A tryptophan at the end of a helix is the landmark of this site on an acetyltransferase from Cyanophyceae. An aspartate precedes it, and the chain then turns through a glycine into a short loop. The binder is a nanobody of 114 residues, numbered sequentially along its chain rather than by an antibody scheme. All structures and changes in binding described here are predictions, and none is a measurement.

Target sequence: MYPLHRLGMYEDLRNRLSRSPSDYVCLVATLHDETIVGTVEIALRSTYAFNFMGTKRPYISNLAVRLAYRRQGIARKLLLKCEQIALDWGYEKLSLHVLADNYQAQQLYFSKGYKIEKVDSGMDDWFLNRPKKLLLIKSVSV

Starting nanobody: DVQLQESGGGLVQAGGSLRLSCAASGSFSSFNSMGWWRQAPGKEREFVARIYKDGSTSLADSVKGRFTISIDSAENTLALQMNRLKPEDTAVYYCFAGRGRIYWGQGTQVTVSS

Modelled complex:
Amino acid sequence: MYPLHRLGMYEDLRNRLSRSPSDYVCLVATLHDETIVGTVEIALRSTYAFNFMGTKRPYISNLAVRLAYRRQGIARKLLLKCEQIALDWGYEKLSLHVLADNYQAQQLYFSKGYKIEKVDSGMDDWFLNRPKKLLLIKSVSV
Amino acid sequence: DVQLQESGGGLVQAGGSLRLSCAASGSFSSFNSMGWWRQAPGKEREFVARIYKDGSTSLADSVKGRFTISIDSAENTLALQMNRLKPEDTAVYYCFAGRGRIYWGQGTQVTVSS
């Protein structure tokens, strides 16, 4: 029972990976026995399809918590760590996408102060009958 | 608290060079990154350059090949060497350092005349 009650262990996998880029971090949440129950990535990402014109900004992706461990604050804690990393990089804003029909994930992000910046849709999304993506942005102030 | 102080700004003709410096009231090795942002009149702040704790660097596309960021560990200063300056480089340049929060300098004016 100890491992299940000791959630909150977070690791920066860059230290385990040789040659990882300095503008990328993968965080994991682990139980006492090092079982991974959650993950998130943050990276500096270009905002344009033509990268030569784009400005890089902190971008959160691949936030996931194993179903059995949800509703224990793990996703919220992973998001807070990402915000600290963005500040360590010198940025006051973070961004991410969420599907317009993913209301549970939206509720999490809105409760953490993320706001809709724009609705991303393209002809490929329409043609492929894919849900629209919401670009969310949070301003982190200290 | 960390205090950052920029120096080296001024007026320069297009094509010229300037070297900005940023002194910190603490060891630069304690920061996860340091760098420069700039703000031109009427525009949002724009990223210029960053140096990470491991010594790797990142520069904005608009300044690649013209600007170089470095740390002088003997003087405990961050430097931005700016070459081939253009009028569009005119801005207030702010030093920053990241360690759980962002520390900002007060800014130094760079003006590039045509």
């Amino acid at each position: 029972m100890y491992p299940l009650h000791r959630l909150g262990m977070y690791e920066d996998l860059r230290n385990r990976l040789s040659r990882s880029p300095s503008d990328y971090v993968c965080l994991v949440a682990t139980l006492h026995d090092e079982t991974i129950v959650g993950t998130v990535e943050i990276a500096l990402r270009s905002t344009y399809a033509f990268n030569f014109m784009g400005t890089k900004r902190p971008y959160i992706s691949n936030l996931a918590v194993r179903l059995a461990y949800r509703r224990q604050g793990i996703a919220r804690k992973l998001l807070l760590k990402c915000e600290q990393i963005a500040l360590d990089w010198g940025y006051e804003k973070l961004s991410l996408h969420v599907l317009a029909d993913n209301y549970q994930a939206q509720q999490l992000y809105f409760s953490k102060g993320y706001k809709i910046e724009k609705v991303d849709s393209g002809m490929d999304d329409w043609f492929l009958n894919r849900p629209k993506k919401l670009l969310l942005i949070k301003s982190v102030s200290v | 608290d960390v205090q950052l102080q920029e120096s080296g700004g001024g007026l320069v003709q297009a094509g010229g060079s300037l070297r900005l410096s940023c002194a910190a009231s603490g060891s630069f090795s304690s920061f996860n990154s340091m760098g420069w942002w700039r703000q031109a009149p009427g525009k949002e702040r724009e990223f210029v350059a960053r140096i990470y704790k491991d010594g790797s660097t990142s520069l904005a596309d608009s300044v690649k090949g013209r600007f170089t960021i470095s740390i002088d560990s003997a003087e405990n200063t961050l430097a931005l060497q700016m070459n081939r300056l253009k009028p569009e480089d005119t801005a207030v340049y702010y030093c920053f350092a990241g360690r759980g929060r962002i520390y900002w300098g007060q800014g130094t004016q760079v003006t590039v005349s045509s």

At the start, the nanobody's CDR1 meets the target's D88, CDR2 reaches S22, W89 and Y91, and CDR3 lies along the stretch from L87 to E92. The nanobody's framework residue W37 hydrogen-bonds to the backbone of target G90 and leans against Y91. Each variant is compared with the baseline, the best design up to that point. Substitutions always refer to the nanobody.

## Variant 1: R50Q/S56A

With R50Q/S56A, both in CDR2, the nanobody is far less likely to bind, by the model. In the baseline, R50 lies against the target's W89 and Y91 and hydrogen-bonds to Y91, while S56 hydrogen-bonds to target S22. The variant has no reliable pose from which to read new contacts.

Glutamine lacks the reach and charge that suit arginine to an aromatic surface, and alanine has no hydroxyl. Either loss could matter, and the pair does not separate them.

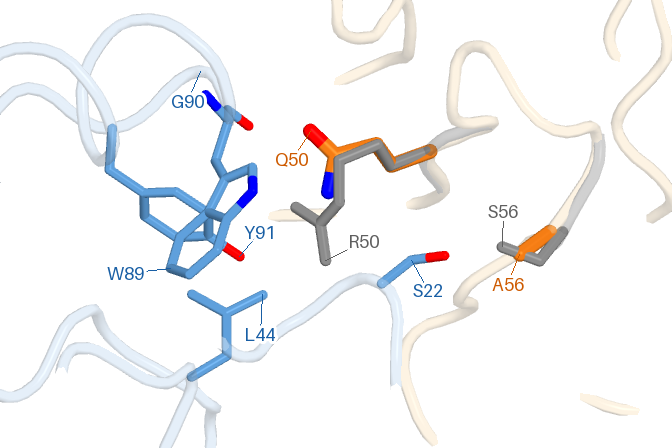
R50Q/S56A laid onto the baseline pose near target S22, W89 and Y91, with old side chains in gray, new ones in orange and target residues in blue. Here and below, any dashes link polar atoms that lie close in one sampled model; the text counts only contacts that most of the models share.

## Variant 2: Y52L

Y52L, in CDR2, makes the nanobody less likely to bind in the prediction. The tyrosine rests against target S22 and W89, and the model cannot place the leucine variant with confidence. A shorter, nonaromatic side chain may give up the contact with W89, with nothing in this background to make up for it.

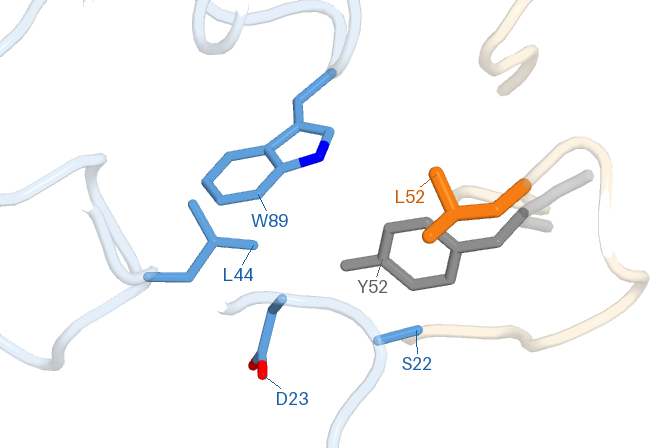
Y52L, with target S22, D23, L44 and W89.

## Variant 3: R101L

The model rates R101L, in CDR3, as much less likely to bind. The arginine's only contact is with V142, the last residue of the target chain, and the variant's pose is uncertain. Leucine would seem a reasonable neighbor for valine, so the contacts do not explain a loss this large.

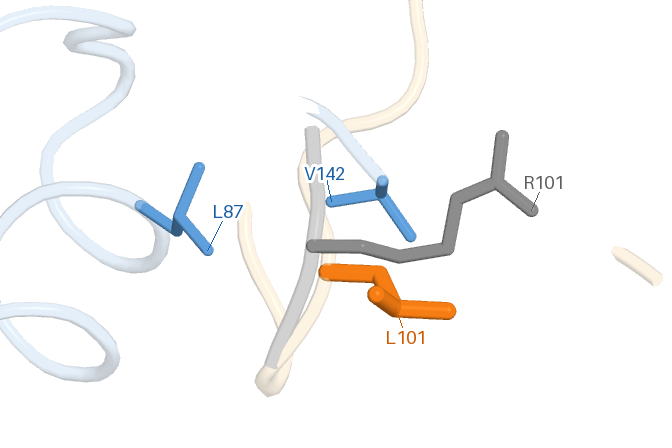
R101L laid onto the baseline pose, beside target L87 and V142.

## Variant 4: S33A

S33A, in CDR1, leaves the nanobody far less likely to bind, according to the model. S33 hydrogen-bonds to the backbone of target D88, and no dependable pose emerges with alanine. The substitution removes only a hydroxyl, which suggests that this bond helps hold CDR1 against the end of the helix.

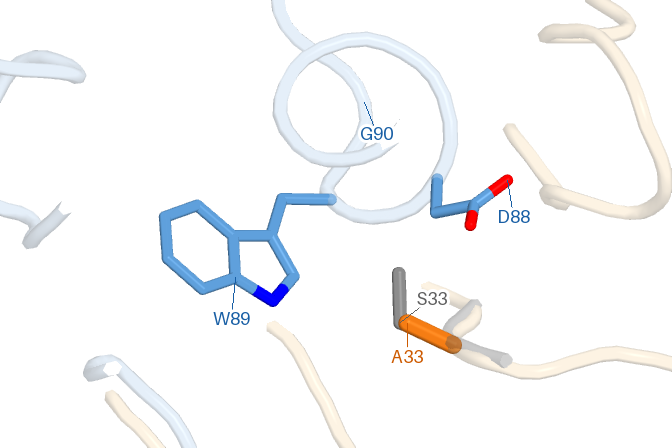
S33A laid onto the baseline pose, next to target D88, W89 and G90.

## Variant 5: N32R/G100S

Predicted binding is much less likely with N32R/G100S, which alters CDR1 and CDR3. Both original residues hydrogen-bond to target D88: N32 also sits against it, and G100 bonds through its own backbone. The variant's placement is unresolved.

An arginine near an aspartate could in principle form a salt bridge, but it may be too long for this spot. Serine could also restrict a backbone shape that glycine allows. Neither explanation is tested alone.

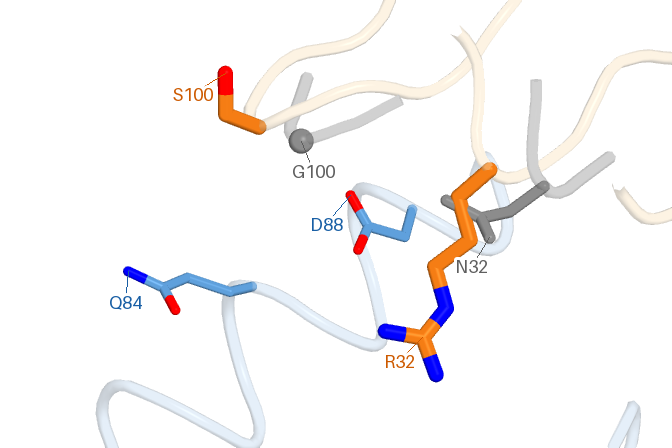
N32R/G100S, with target Q84 and D88.

## Variant 6: S33A/Y52F

The S33A/Y52F variant is less likely to bind, by the model. It strips the hydroxyl from S33, which bonds to the target's D88 backbone, and from Y52, which lies against target S22 and W89. No trustworthy pose results.

The drop is smaller than with S33A alone, so phenylalanine, which keeps the ring, may soften it. Without a pose, there is no contact to support that reading.

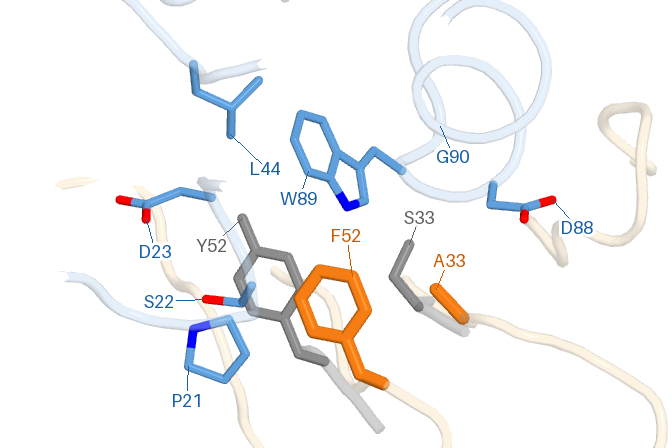
S33A/Y52F, with target residues including S22, D88 and W89.

## Variant 7: F96M/I102Y

F96M/I102Y, a pair in CDR3, is computed to be far less likely to bind. In the baseline, F96 covers target W89 and G90, and I102 fits against L87, G90, Y91 and E92. The model finds no convincing arrangement for the variant.

Because target G90 has no side chain, these residues can approach the backbone closely. A flexible methionine may cover it less well than a flat ring, or tyrosine may be too bulky at 102.

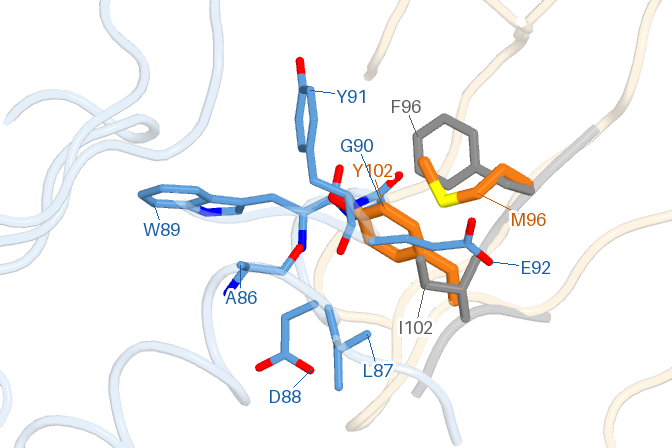
F96M/I102Y laid onto the baseline pose, along target A86 to E92.

## Variant 8: Y52D/G98M

Combining Y52D in CDR2 with G98M in CDR3 gives a nanobody that the model finds much less likely to bind. Y52 contacts target S22 and W89, whereas G98 only grazes L87 and D88. The new side chains cannot be reliably located.

Aspartate replaces a broad contact surface with a small charged group, and methionine adds considerable bulk close to the target helix. Either could account for the loss.

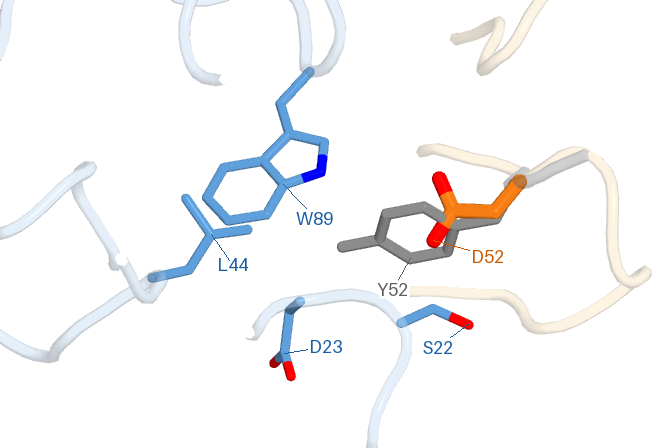
Y52D laid onto the baseline pose, near target S22, D23, L44 and W89.

## Variant 9: I102L

With I102L, in CDR3, the nanobody is more likely to bind, by the model. Leucine keeps the isoleucine's contacts with target L87, G90 and E92 and gives up the one with Y91. Nearby, the nanobody's framework W104 gains a hydrogen bond to target E92.

The two side chains are equal in size and similarly hydrophobic, but leucine branches one carbon farther from the backbone. That shape probably settles better against the turn. I102L enters the baseline.

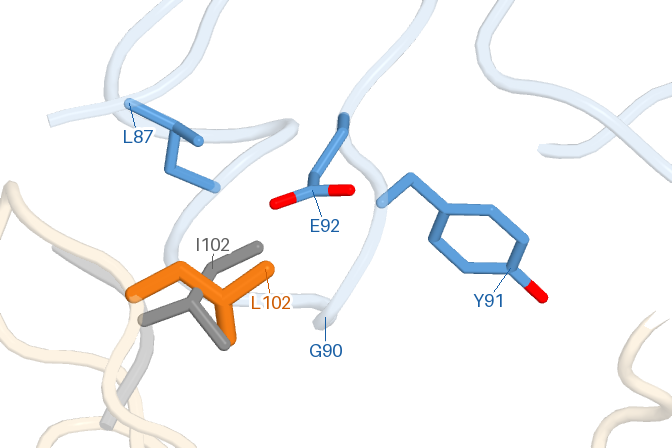
I102L, against target L87, G90, Y91 and E92.

## Variant 10: Y52L/S58D

Adding Y52L/S58D in CDR2 makes the nanobody more likely to bind in the prediction. L52 stays against target S22 but loses the tyrosine's contact with W89. S58 has no consistent partner, and D58 just brushes target L44, K56 and Y91.

The interface also shifts elsewhere. The nanobody's framework E44 forms a salt bridge with target K93, its F47 meets Y91, and its S33 comes against W89. Meanwhile, R50 and F96 stop resting against W89, and W104 loses its bond to E92.

Y52L is unfavorable alone in variant 2, so its effect appears to depend on D58, L102 or both. Aspartate may benefit from the positive charge of target K56, though the contact is faint. Both substitutions are carried forward.

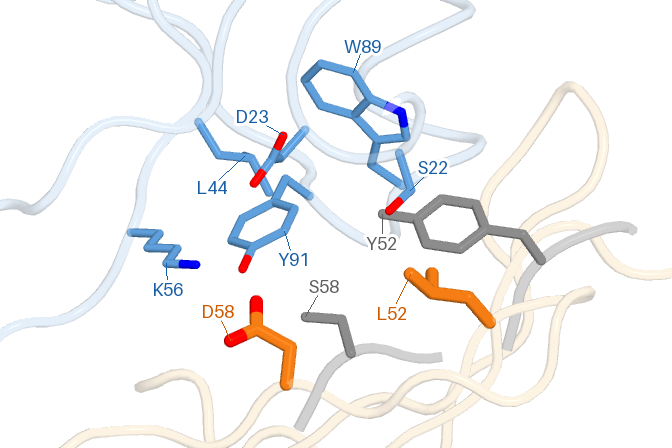
Y52L/S58D, with target residues including S22, K56, W89 and Y91.

## Variant 11: M34T/G98A

The model judges M34T/G98A, in CDR1 and CDR3, more likely to bind. Position 34 has no steady target contact as either methionine or threonine. At 98, the glycine's glancing approach to target L87 and D88 becomes a firm contact between alanine and D88. The nanobody's S33 loses its contact with W89, and G100 loses its backbone bond to D88.

A methyl group may fill a small gap that the methionine of variant 8 would overfill. T34 could also help from within the nanobody fold, so the credit stays with the pair. Both join the baseline.

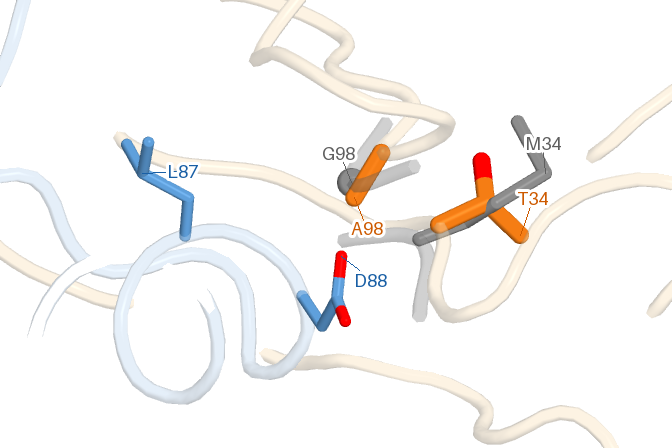
M34T/G98A, with target L87 and D88.

## Variant 12: R50I/L102F

R50I/L102F, in CDR2 and CDR3, is far less likely to bind, as modelled. In the current baseline, R50 hydrogen-bonds to the backbone of target S22 and W89, and L102 nestles against L87, G90 and E92. The variant yields no credible pose.

Isoleucine's side chain cannot make those hydrogen bonds, and phenylalanine may crowd the turn. Either or both may be responsible.

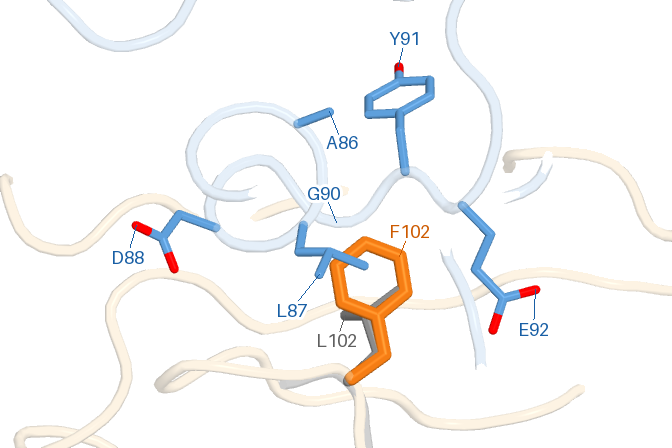
L102F laid onto the baseline pose, near target L87, G90, Y91 and E92.

## Variant 13: L102T

On its own, L102T in CDR3 makes predicted binding much less likely. Leucine contacts target L87, G90 and E92, and with threonine the model no longer settles on a pose. Threonine is smaller, more polar and branched next to the backbone. This spot probably needs leucine's nonpolar reach, particularly toward L87.

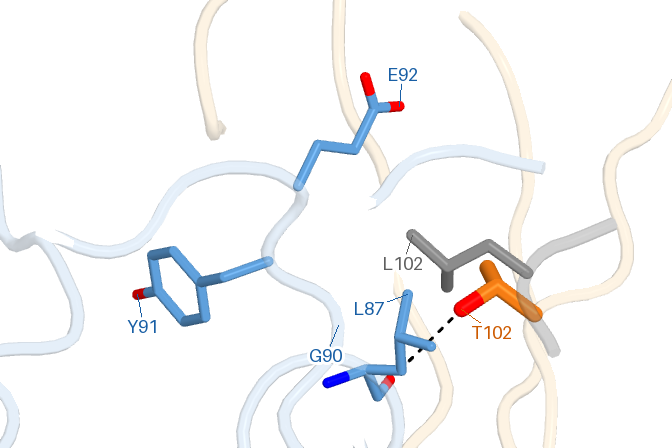
L102T, with target L87, G90, Y91 and E92.

## Variant 14: N32S/R101M

With N32S/R101M, in CDR1 and CDR3, the nanobody is about as likely to bind as the baseline, by the model. S32 still touches target D88 but lacks the asparagine's hydrogen bond. M101, like the arginine before it, only skims target V142.

Unless the two effects cancel, neither that bond nor the charge at 101 seems essential here. Methionine is long and unbranched like arginine, which might distinguish it from the leucine of variant 3, although the background also differs. The pair is not carried forward.

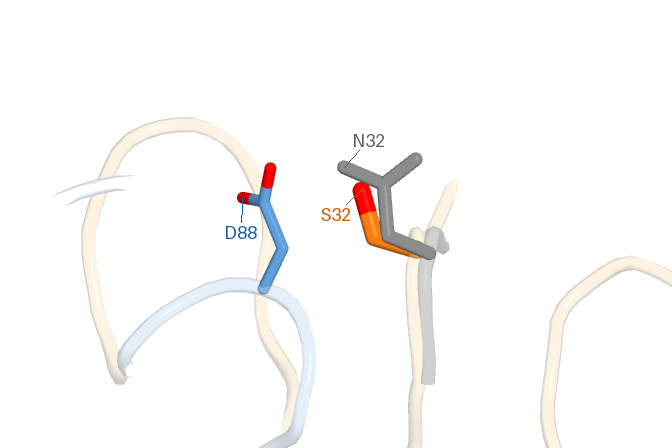
N32S, beside target D88.

## Variant 15: R50K/L102I

The nanobody carrying R50K/L102I, in CDR2 and CDR3, is predicted to be far less likely to bind. The pair replaces the arginine that bonds to the target's S22 and W89 backbone and the leucine that meets L87, G90 and E92. Its pose is too uncertain to give new contacts.

Lysine keeps the charge but lacks the broad guanidinium group that can bridge separate backbone oxygens. Isoleucine reverses the favorable substitution of variant 9, so the loss cannot be assigned to lysine alone.

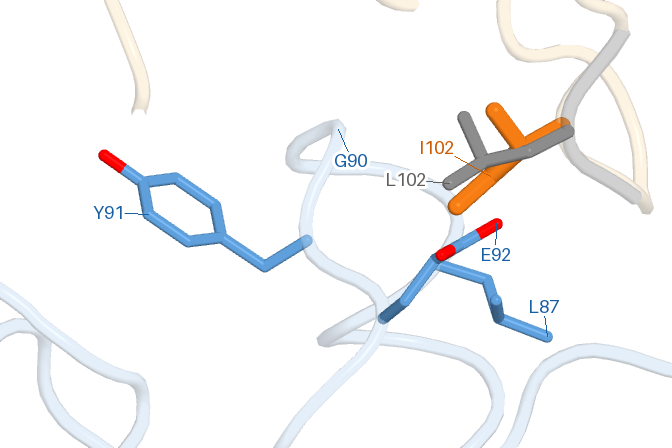
L102I laid onto the baseline pose, against target L87, G90, Y91 and E92.

## The final design

The best design is variant 11, which carries M34T/Y52L/S58D/G98A/I102L. By the model, it is far more likely to bind than the starting nanobody, and its predicted interface is moderately confident.

Final nanobody: DVQLQESGGGLVQAGGSLRLSCAASGSFSSFNSTGWWRQAPGKEREFVARILKDGSTDLADSVKGRFTISIDSAENTLALQMNRLKPEDTAVYYCFAARGRLYWGQGTQVTVSS

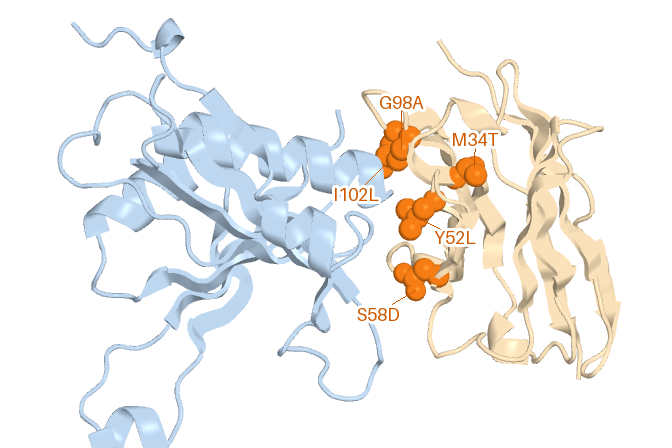
The final complex, with the target in pale blue, the nanobody in pale orange and the side chains that differ from the start as orange spheres.

## What the target wants

The predictions favor a binder that follows the target from L87 to K93 and hydrogen-bonds to its backbone. In the final design, nanobody S33 bonds to the backbone of D88, W37 to that of G90, and R50 to those of S22 and W89. A small hydroxyl at 33 is supported by a single substitution. Arginine at 50 is also worth keeping, since every variant replacing it fares much worse, though always with a second substitution.

Against target L87, G90 and E92, the model prefers leucine at nanobody position 102 to isoleucine or threonine. Beside target D88, it accepts asparagine or serine at 32 and favors alanine at 98 together with T34. Leucine at 52 suits target S22 in the company of D58 and L102. The remaining predicted contacts are mostly aromatic: nanobody F96 covers G90, W37 and F47 meet Y91, and W104 lies against and bonds to E92. Nanobody E44 adds a salt bridge to target K93.

The predictions argue against removing the hydroxyl at 33, or placing threonine at 102 or leucine at 101. Less directly, because the evidence comes from pairs, they discourage aromatic rings at 102, long side chains at 32 or 98, aspartate at 52, methionine at 96 and serine at 100.